# Mutating a minibinder against a DUF1508 domain-containing protein

Target, a DUF1508 domain-containing protein: MNGSEAMAAKKWIYEVKYTDGEEYAYTAPDGKPKSKKLPTVRVEAENRLNAVVAAARKWGVGWTGVARGVECEIIGPAKKKGDENE

Starting minibinder, 91 residues: SEEEIQQMPVSPETRKNFLDFINFLEGYVKELIKKGPGYAKILNKYKKRLEKLRKRVLAGVKAKDQQAVANELLKIQKALRKIKKAIEASQ

Predicted structure:
Amino acid sequence: MNGSEAMAAKKWIYEVKYTDGEEYAYTAPDGKPKSKKLPTVRVEAENRLNAVVAAARKWGVGWTGVARGVECEIIGPAKKKGDENE
Amino acid sequence: SEEEIQQMPVSPETRKNFLDFINFLEGYVKELIKKGPGYAKILNKYKKRLEKLRKRVLAGVKAKDQQAVANELLKIQKALRKIKKAIEASQ
């Protein structure tokens, strides 16, 4: 009997911005140096670290590398289950 | 510690991300130390700040507070990045 929702899954909307310069410099999967602008995004996550991971996915970059230069701000609770976008 | 993180009441995704990031940060520190005695001295200069942040992570784990743990881990990375910049400026 492990059915406590208290462990679960409360999610928040975070606004994640890259603030360590104008472009994020990284090594692409093919080993070449690259840089790109990372636009501010909003993601749904359980905490700030998960928000960084989700933002990195949207940006197409490795999350542990980009985490050094991001700021996350909580916007508010996520919408209810069911994903009822209007 | 890793054992206490595994016991936190968090989703499997959150637990994995915490553990992965902790391992990444530990590897980061070890790599900075390997670069030589001068870098170890710089790390010793910041030792008190890093230990304070680590204590805050531990407190968050004991309190089962995933928000605190995530926040403090990200602060540790930012502190390590400042240390790395100091090392690079000293070369």

The site centered on the target's helical residues Arg48 to Asn50 and Trp63 to Arg68, flanked by Asp20, Glu46 and Asn47 in loops and Val70 and Glu71 in a strand. The binder faced it with helices 2 and 4 and the loop preceding helix 2.

All structures and binding outcomes here were computed, and none was measured. Each design was made from, and compared with, the best one so far, called the incumbent. Mutations always refer to the binder.

## 1. Val10Ile

Against the incumbent, Val10Ile was predicted to roughly tie on binding. Neither side chain made steady contact with the target from this loop position, and the extra methylene preserved its branched, nonpolar character. The starting design remained the incumbent.

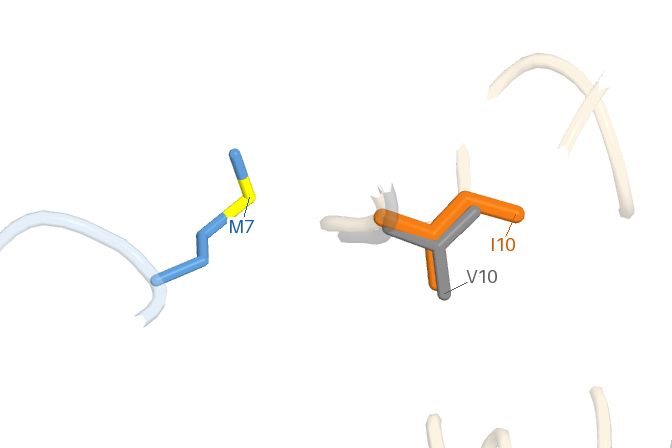
Val10Ile near target Met7, with the old side chain in gray, the new one in orange and target residues in blue. Here and below, any dashes link polar atoms that lie close in one sampled model; the discussion ignores those that don't recur across predictions.

## 2. Gln67Lys

Gln67Lys was classed as affinity-enhancing in the predictions and was carried forward. On helix 4, the glutamine had hydrogen-bonded to target Tyr14 and the backbone of Glu46, and had rested against Asn47. Lysine kept no steady contact, although binder Met8 now packed against target Met7. These contacts did not readily explain the gain.

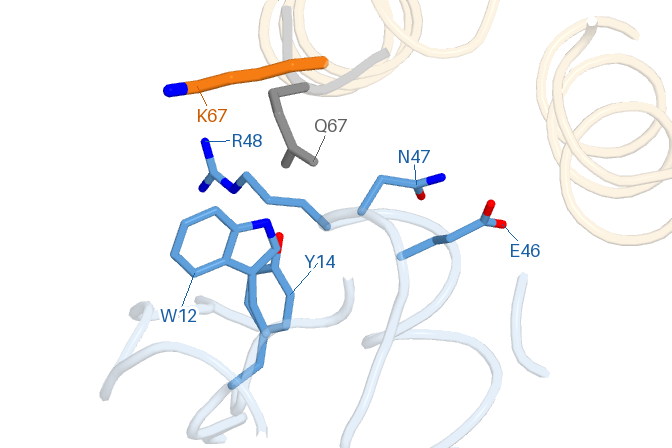
Gln67Lys with target Trp12, Tyr14, Glu46, Asn47 and Arg48.

## 3. Met8Gln

As a result of Met8Gln, predicted affinity increased, and this design became the incumbent. The loop methionine had packed against target Met7, whereas glutamine only grazed it. That contact was evidently dispensable. A polar side chain may suit this peripheral spot, but the contacts gave no clear reason.

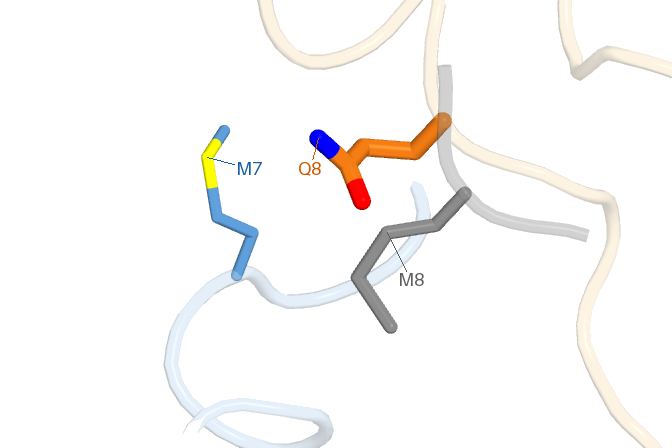
Met8Gln beside target Met7.

## 4. Gln66Glu

Gln66Glu greatly weakened modelled binding and was dropped. Gln66, on helix 4, had lain against target Glu46 and Asn47 and hydrogen-bonded to the latter. Glutamate kept only the packing with Asn47. The binder shifted, gaining contacts through Glu13 and Asn17 but separating its Phe21, Leu74 and Gln77 from target Leu49, Arg48 and Ala67, respectively. Losing the amide probably mattered, perhaps compounded by a negative charge near Glu46.

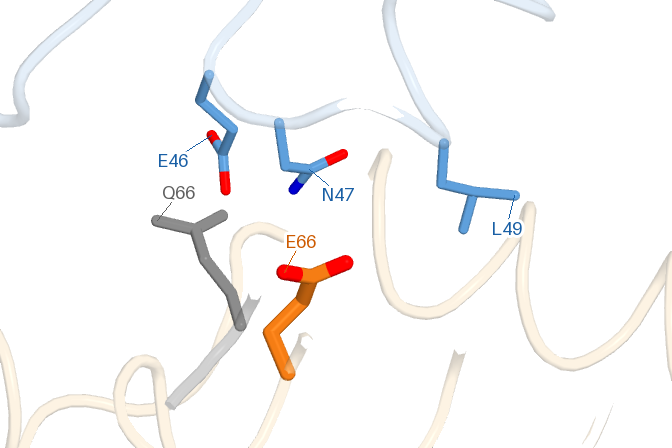
Gln66Glu with target Glu46, Asn47 and Leu49.

## 5. Ser1Leu/Gln66Tyr

The Ser1Leu/Gln66Tyr pair sharply reduced predicted affinity and was discarded. The complex could not be modelled reliably, so no new contacts could be assigned. Ser1 had made no steady contact with the target, which made replacing the Gln66 amide with a bulky ring the likelier cause, though neither mutation was tested alone.

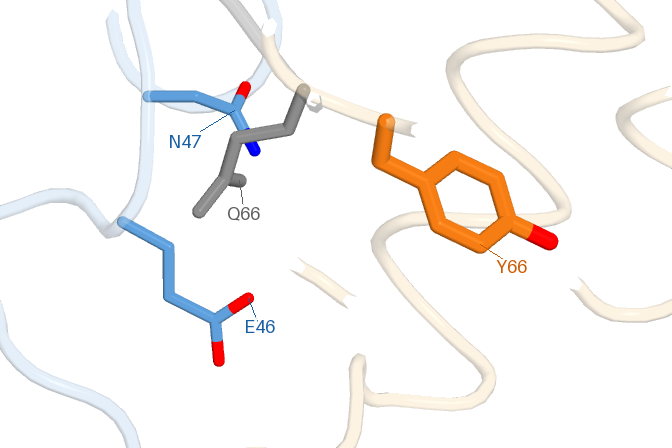
Gln66Tyr with target Glu46 and Asn47.

## 6. Ser11Asn/Phe21Leu

Bearing Ser11Asn/Phe21Leu, the binder was expected to bind less strongly, so the incumbent stayed. Asparagine preserved the loop's hydrogen bond to target Glu46. On helix 2, leucine still met target Leu49 and Trp63 but no longer reached Ala67. Binder Ala70 gained contact with target Asn47, while binder Thr14 lost its hydrogen bonds to Glu46 and Asn47. This design alone could not separate the two mutations.

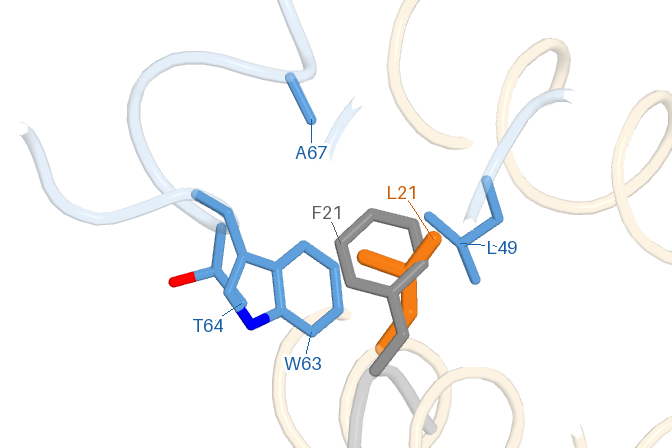
Phe21Leu with target Leu49, Trp63, Thr64 and Ala67.

## 7. Gln66Ile

Against the incumbent, Gln66Ile was predicted to lose by a wide margin and was not kept. Isoleucine touched target Asn47 but could not hydrogen-bond to it, and contact with Glu46 disappeared. Binder Phe21, Leu74 and Gln77 lost the same contacts as with glutamate. Similar damage from charged and nonpolar replacements suggested that the glutamine amide helped seat the whole binder.

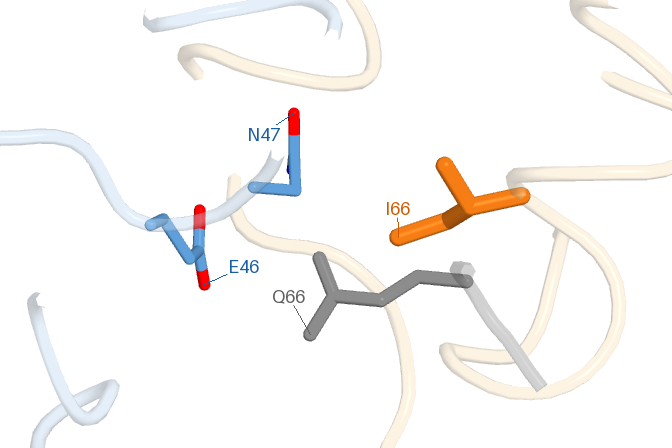
Gln66Ile with target Glu46 and Asn47.

## 8. Arg81Lys

Arg81Lys was computed to be affinity-lowering and was set aside. On helix 4, either side chain formed a salt bridge with target Asp20 and packed against target Arg68, and lysine even removed a close approach between like charges. The contacts therefore left the loss unexplained, although arginine's flat guanidinium group may fit there better.

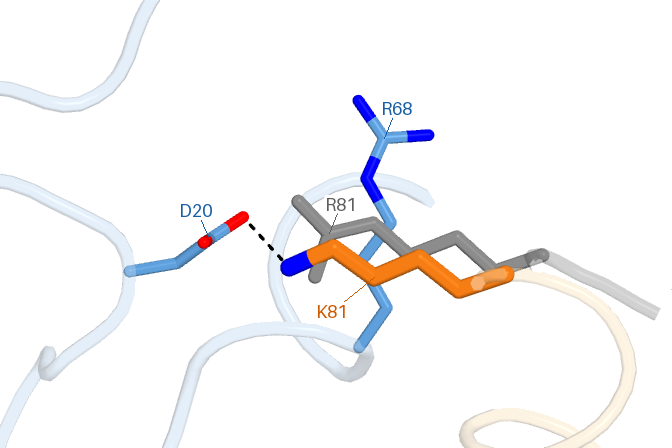
Arg81Lys with target Asp20 and Arg68.

## 9. Ser11Glu/Leu73Trp

With Ser11Glu/Leu73Trp, predicted affinity fell steeply, and the pair was rejected. No trustworthy binding arrangement emerged. Ser11 had hydrogen-bonded to target Glu46, which a glutamate could repel. Leu73, on helix 4, had only brushed target Leu49, and tryptophan might have been too large for its place. Either mutation, or both, could have been responsible.

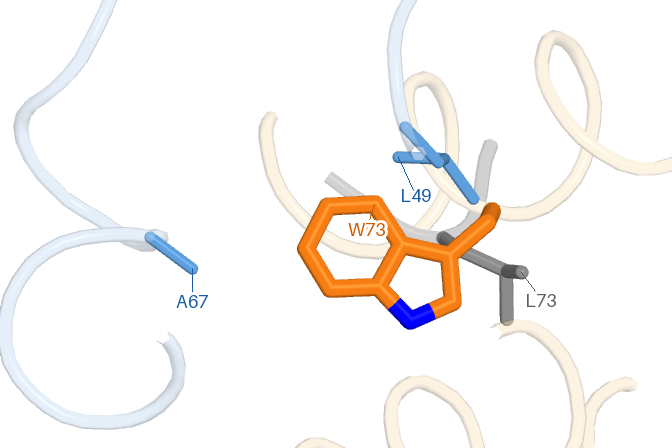
Leu73Trp with target Leu49 and Ala67.

## 10. Phe18Lys/Arg81Lys

Phe18Lys/Arg81Lys severely weakened predicted binding and was not adopted. The binder's placement became uncertain. Arg81Lys alone had caused a smaller loss, which implicated Phe18Lys in the additional damage. Phe18, on helix 2, had packed against target Leu49, a nonpolar surface poorly suited to a charged amine.

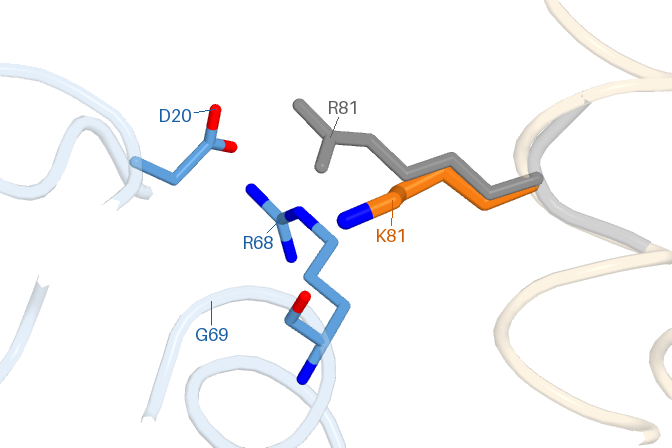
Arg81Lys, with the variant laid onto the earlier design's pose, near target Asp20, Arg68 and Gly69.

## 11. Val10Asp

The Val10Asp substitution greatly reduced computed affinity, leaving the incumbent in place. Valine had just grazed target Glu46, and the aspartate variant yielded no dependable model of the complex. Repulsion from Glu46 was possible, as was disturbance of the loop that carries binder Ser11.

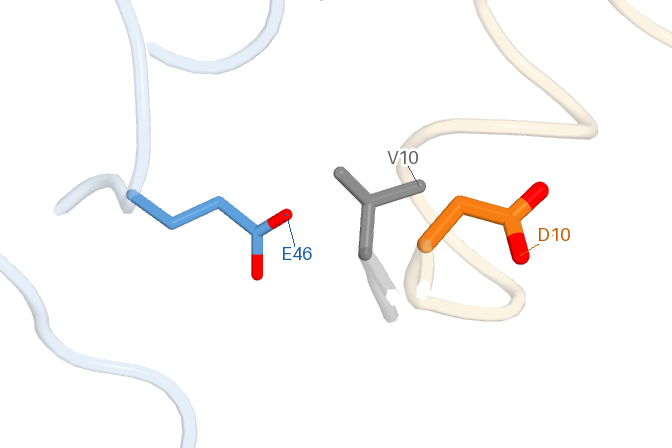
Val10Asp near target Glu46.

## 12. Val10Arg

Bearing Val10Arg, the binder was predicted to bind much less strongly, and the mutation was dropped. Arginine packed against target Ala8 and the binder moved. Despite new contacts from its Asn17 and Ala70, its Gln66 lost packing with target Glu46 and Asn47, and its Lys78 lost the salt bridge to target Glu71. Since both charges fared badly and isoleucine was tolerated, position 10 probably needed a nonpolar residue to support the loop.

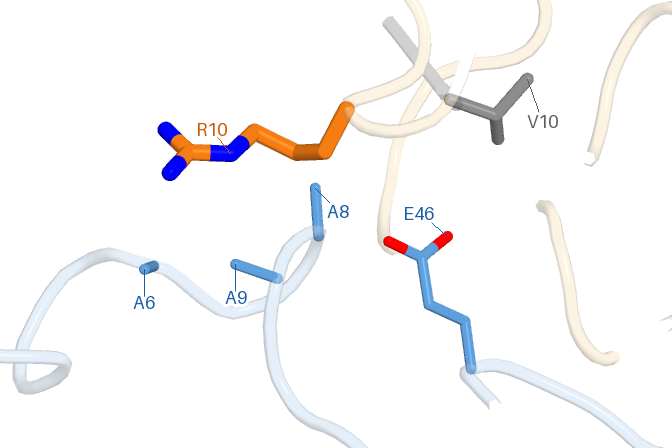
Val10Arg, with the old binder laid onto the new pose, near target Ala6, Ala8, Ala9 and Glu46.

## 13. Phe24Gln/Ala70Ile

Against the incumbent, Phe24Gln/Ala70Ile likely lost heavily on predicted binding and was discarded. On helix 2, glutamine retained the packing against target Thr64 and added a hydrogen bond. On helix 4, isoleucine pressed against target Leu49, which alanine had scarcely reached. However, binder Phe21, Gln66 and Leu74 lost contact with target Leu49, Glu46 and Arg48, respectively. The larger residue at position 70 may have wedged the surfaces apart, but the missing aromatic ring could also have mattered.

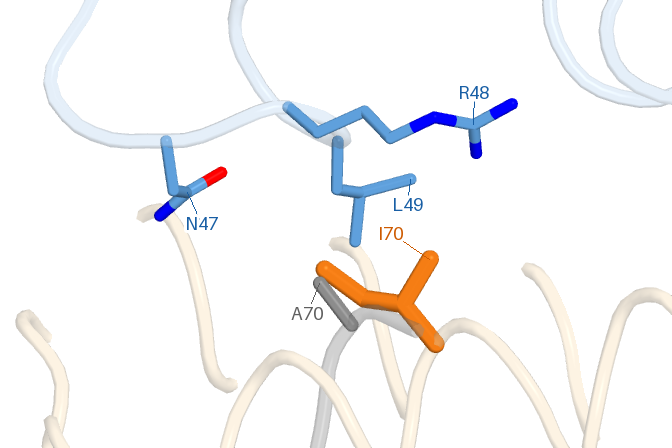
Ala70Ile with target Asn47, Arg48 and Leu49.

## 14. Asp20Glu/Asn71Asp

Asp20Glu/Asn71Asp was predicted to be affinity-enhancing and became the incumbent. Binder Asp20, on helix 2, had hardly reached target Trp63, whereas the longer glutamate packed against it and formed a hydrogen bond. On helix 4, aspartate turned a glancing contact with target Arg48 into a salt bridge. Both changes made chemical sense, but their contributions were not separated.

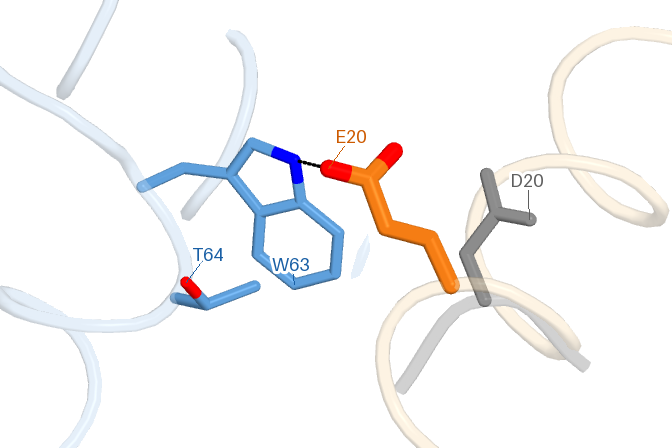
Binder mutation Asp20Glu with target Trp63 and Thr64.

## 15. Lys64Tyr

As a result of Lys64Tyr, modelled affinity decreased, and lysine was retained. Neither residue made steady contact with the target from this helix 4 position. Any effect was presumably indirect, perhaps through charge or helix stability.

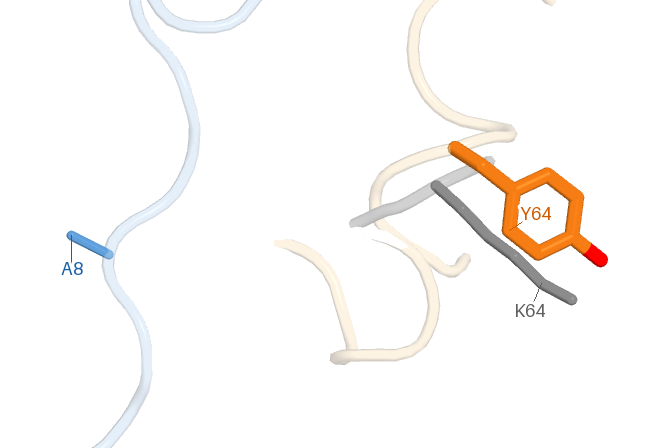
Lys64Tyr near target Ala8.

## 16. Gln77Ala

Gln77Ala strengthened predicted binding and was carried forward. The helix 4 glutamine had packed against target Ala67 and Arg68, and alanine kept only the Arg68 contact. Meanwhile, binder Asn17 reached target Trp63, and binder Phe24 reached Gly65 and Arg68. Removing bulk apparently let helix 2 settle closer to the target.

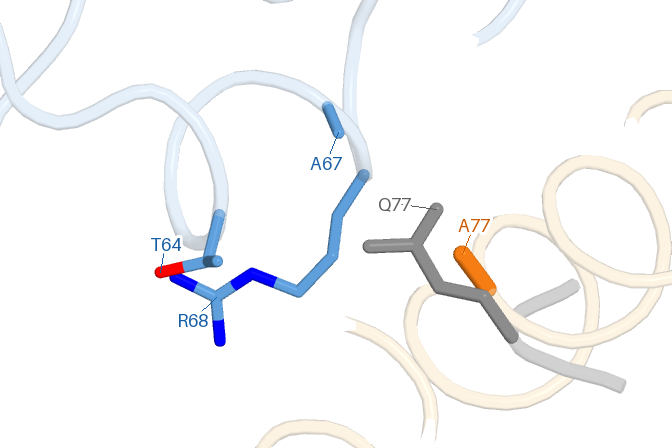
Gln77Ala with target Thr64, Ala67 and Arg68.

## 17. Phe21Leu

The Phe21Leu substitution was about neutral for predicted affinity, so the incumbent stood. Leucine kept target Leu49, Trp63 and Thr64 but lost Ala67, while binder Glu20 and Tyr28 gained hydrogen bonds to target Trp63 and Arg68. This tolerance pointed toward Ser11Asn as the liability in design 6, although the binder had changed in the meantime.

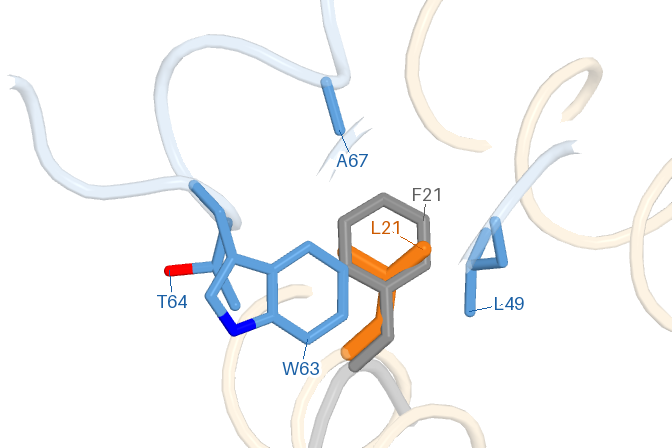
Phe21Leu with target Leu49, Trp63, Thr64 and Ala67.

## The best design

Design 16 was the best overall: SEEEIQQQPVSPETRKNFLEFINFLEGYVKELIKKGPGYAKILNKYKKRLEKLRKRVLAGVKAKDQKAVADELLKIAKALRKIKKAIEASQ

It carried Met8Gln/Asp20Glu/Gln67Lys/Asn71Asp/Gln77Ala. Its interface was modelled with confidence, and it was predicted to bind far better than the starting design.

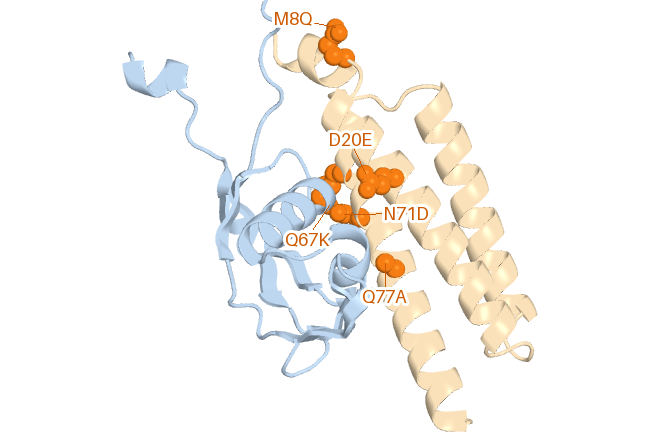
The whole final complex, with the target in pale blue, the binder in pale orange and side chains that differ from the start as orange spheres.

## What this target wants

The predictions favored a nonpolar center, with binder Phe18, Phe21 and Leu74 covering target Leu49, Phe21 extending to Trp63, and Phe24 lying along Thr64, Gly65 and Arg68. Leucine could serve at position 21. Alanine was preferred to glutamine at 77, and more tentatively to a larger residue at 70.

Around target Glu46, Asn47 and Asn50, they favored neutral hydrogen-bonding side chains: binder Ser11, Thr14, Asn17 and especially Gln66. Complementary charges completed the interface, with binder Asp71 meeting target Arg48, Lys78 meeting Glu71, and Arg81 and Lys85 meeting Asp20. Binder Glu20, introduced together with Asp71, reached target Trp63. Binder Gln8, Lys64 and Lys67 were also preferred, for unclear reasons.

The predictions argued against replacing Gln66, placing either charge at position 10, shortening Arg81 to lysine and, less directly, putting lysine at 18. Extra contacts at a mutated residue were a poor guide, so each change is best judged by how the whole interface responds.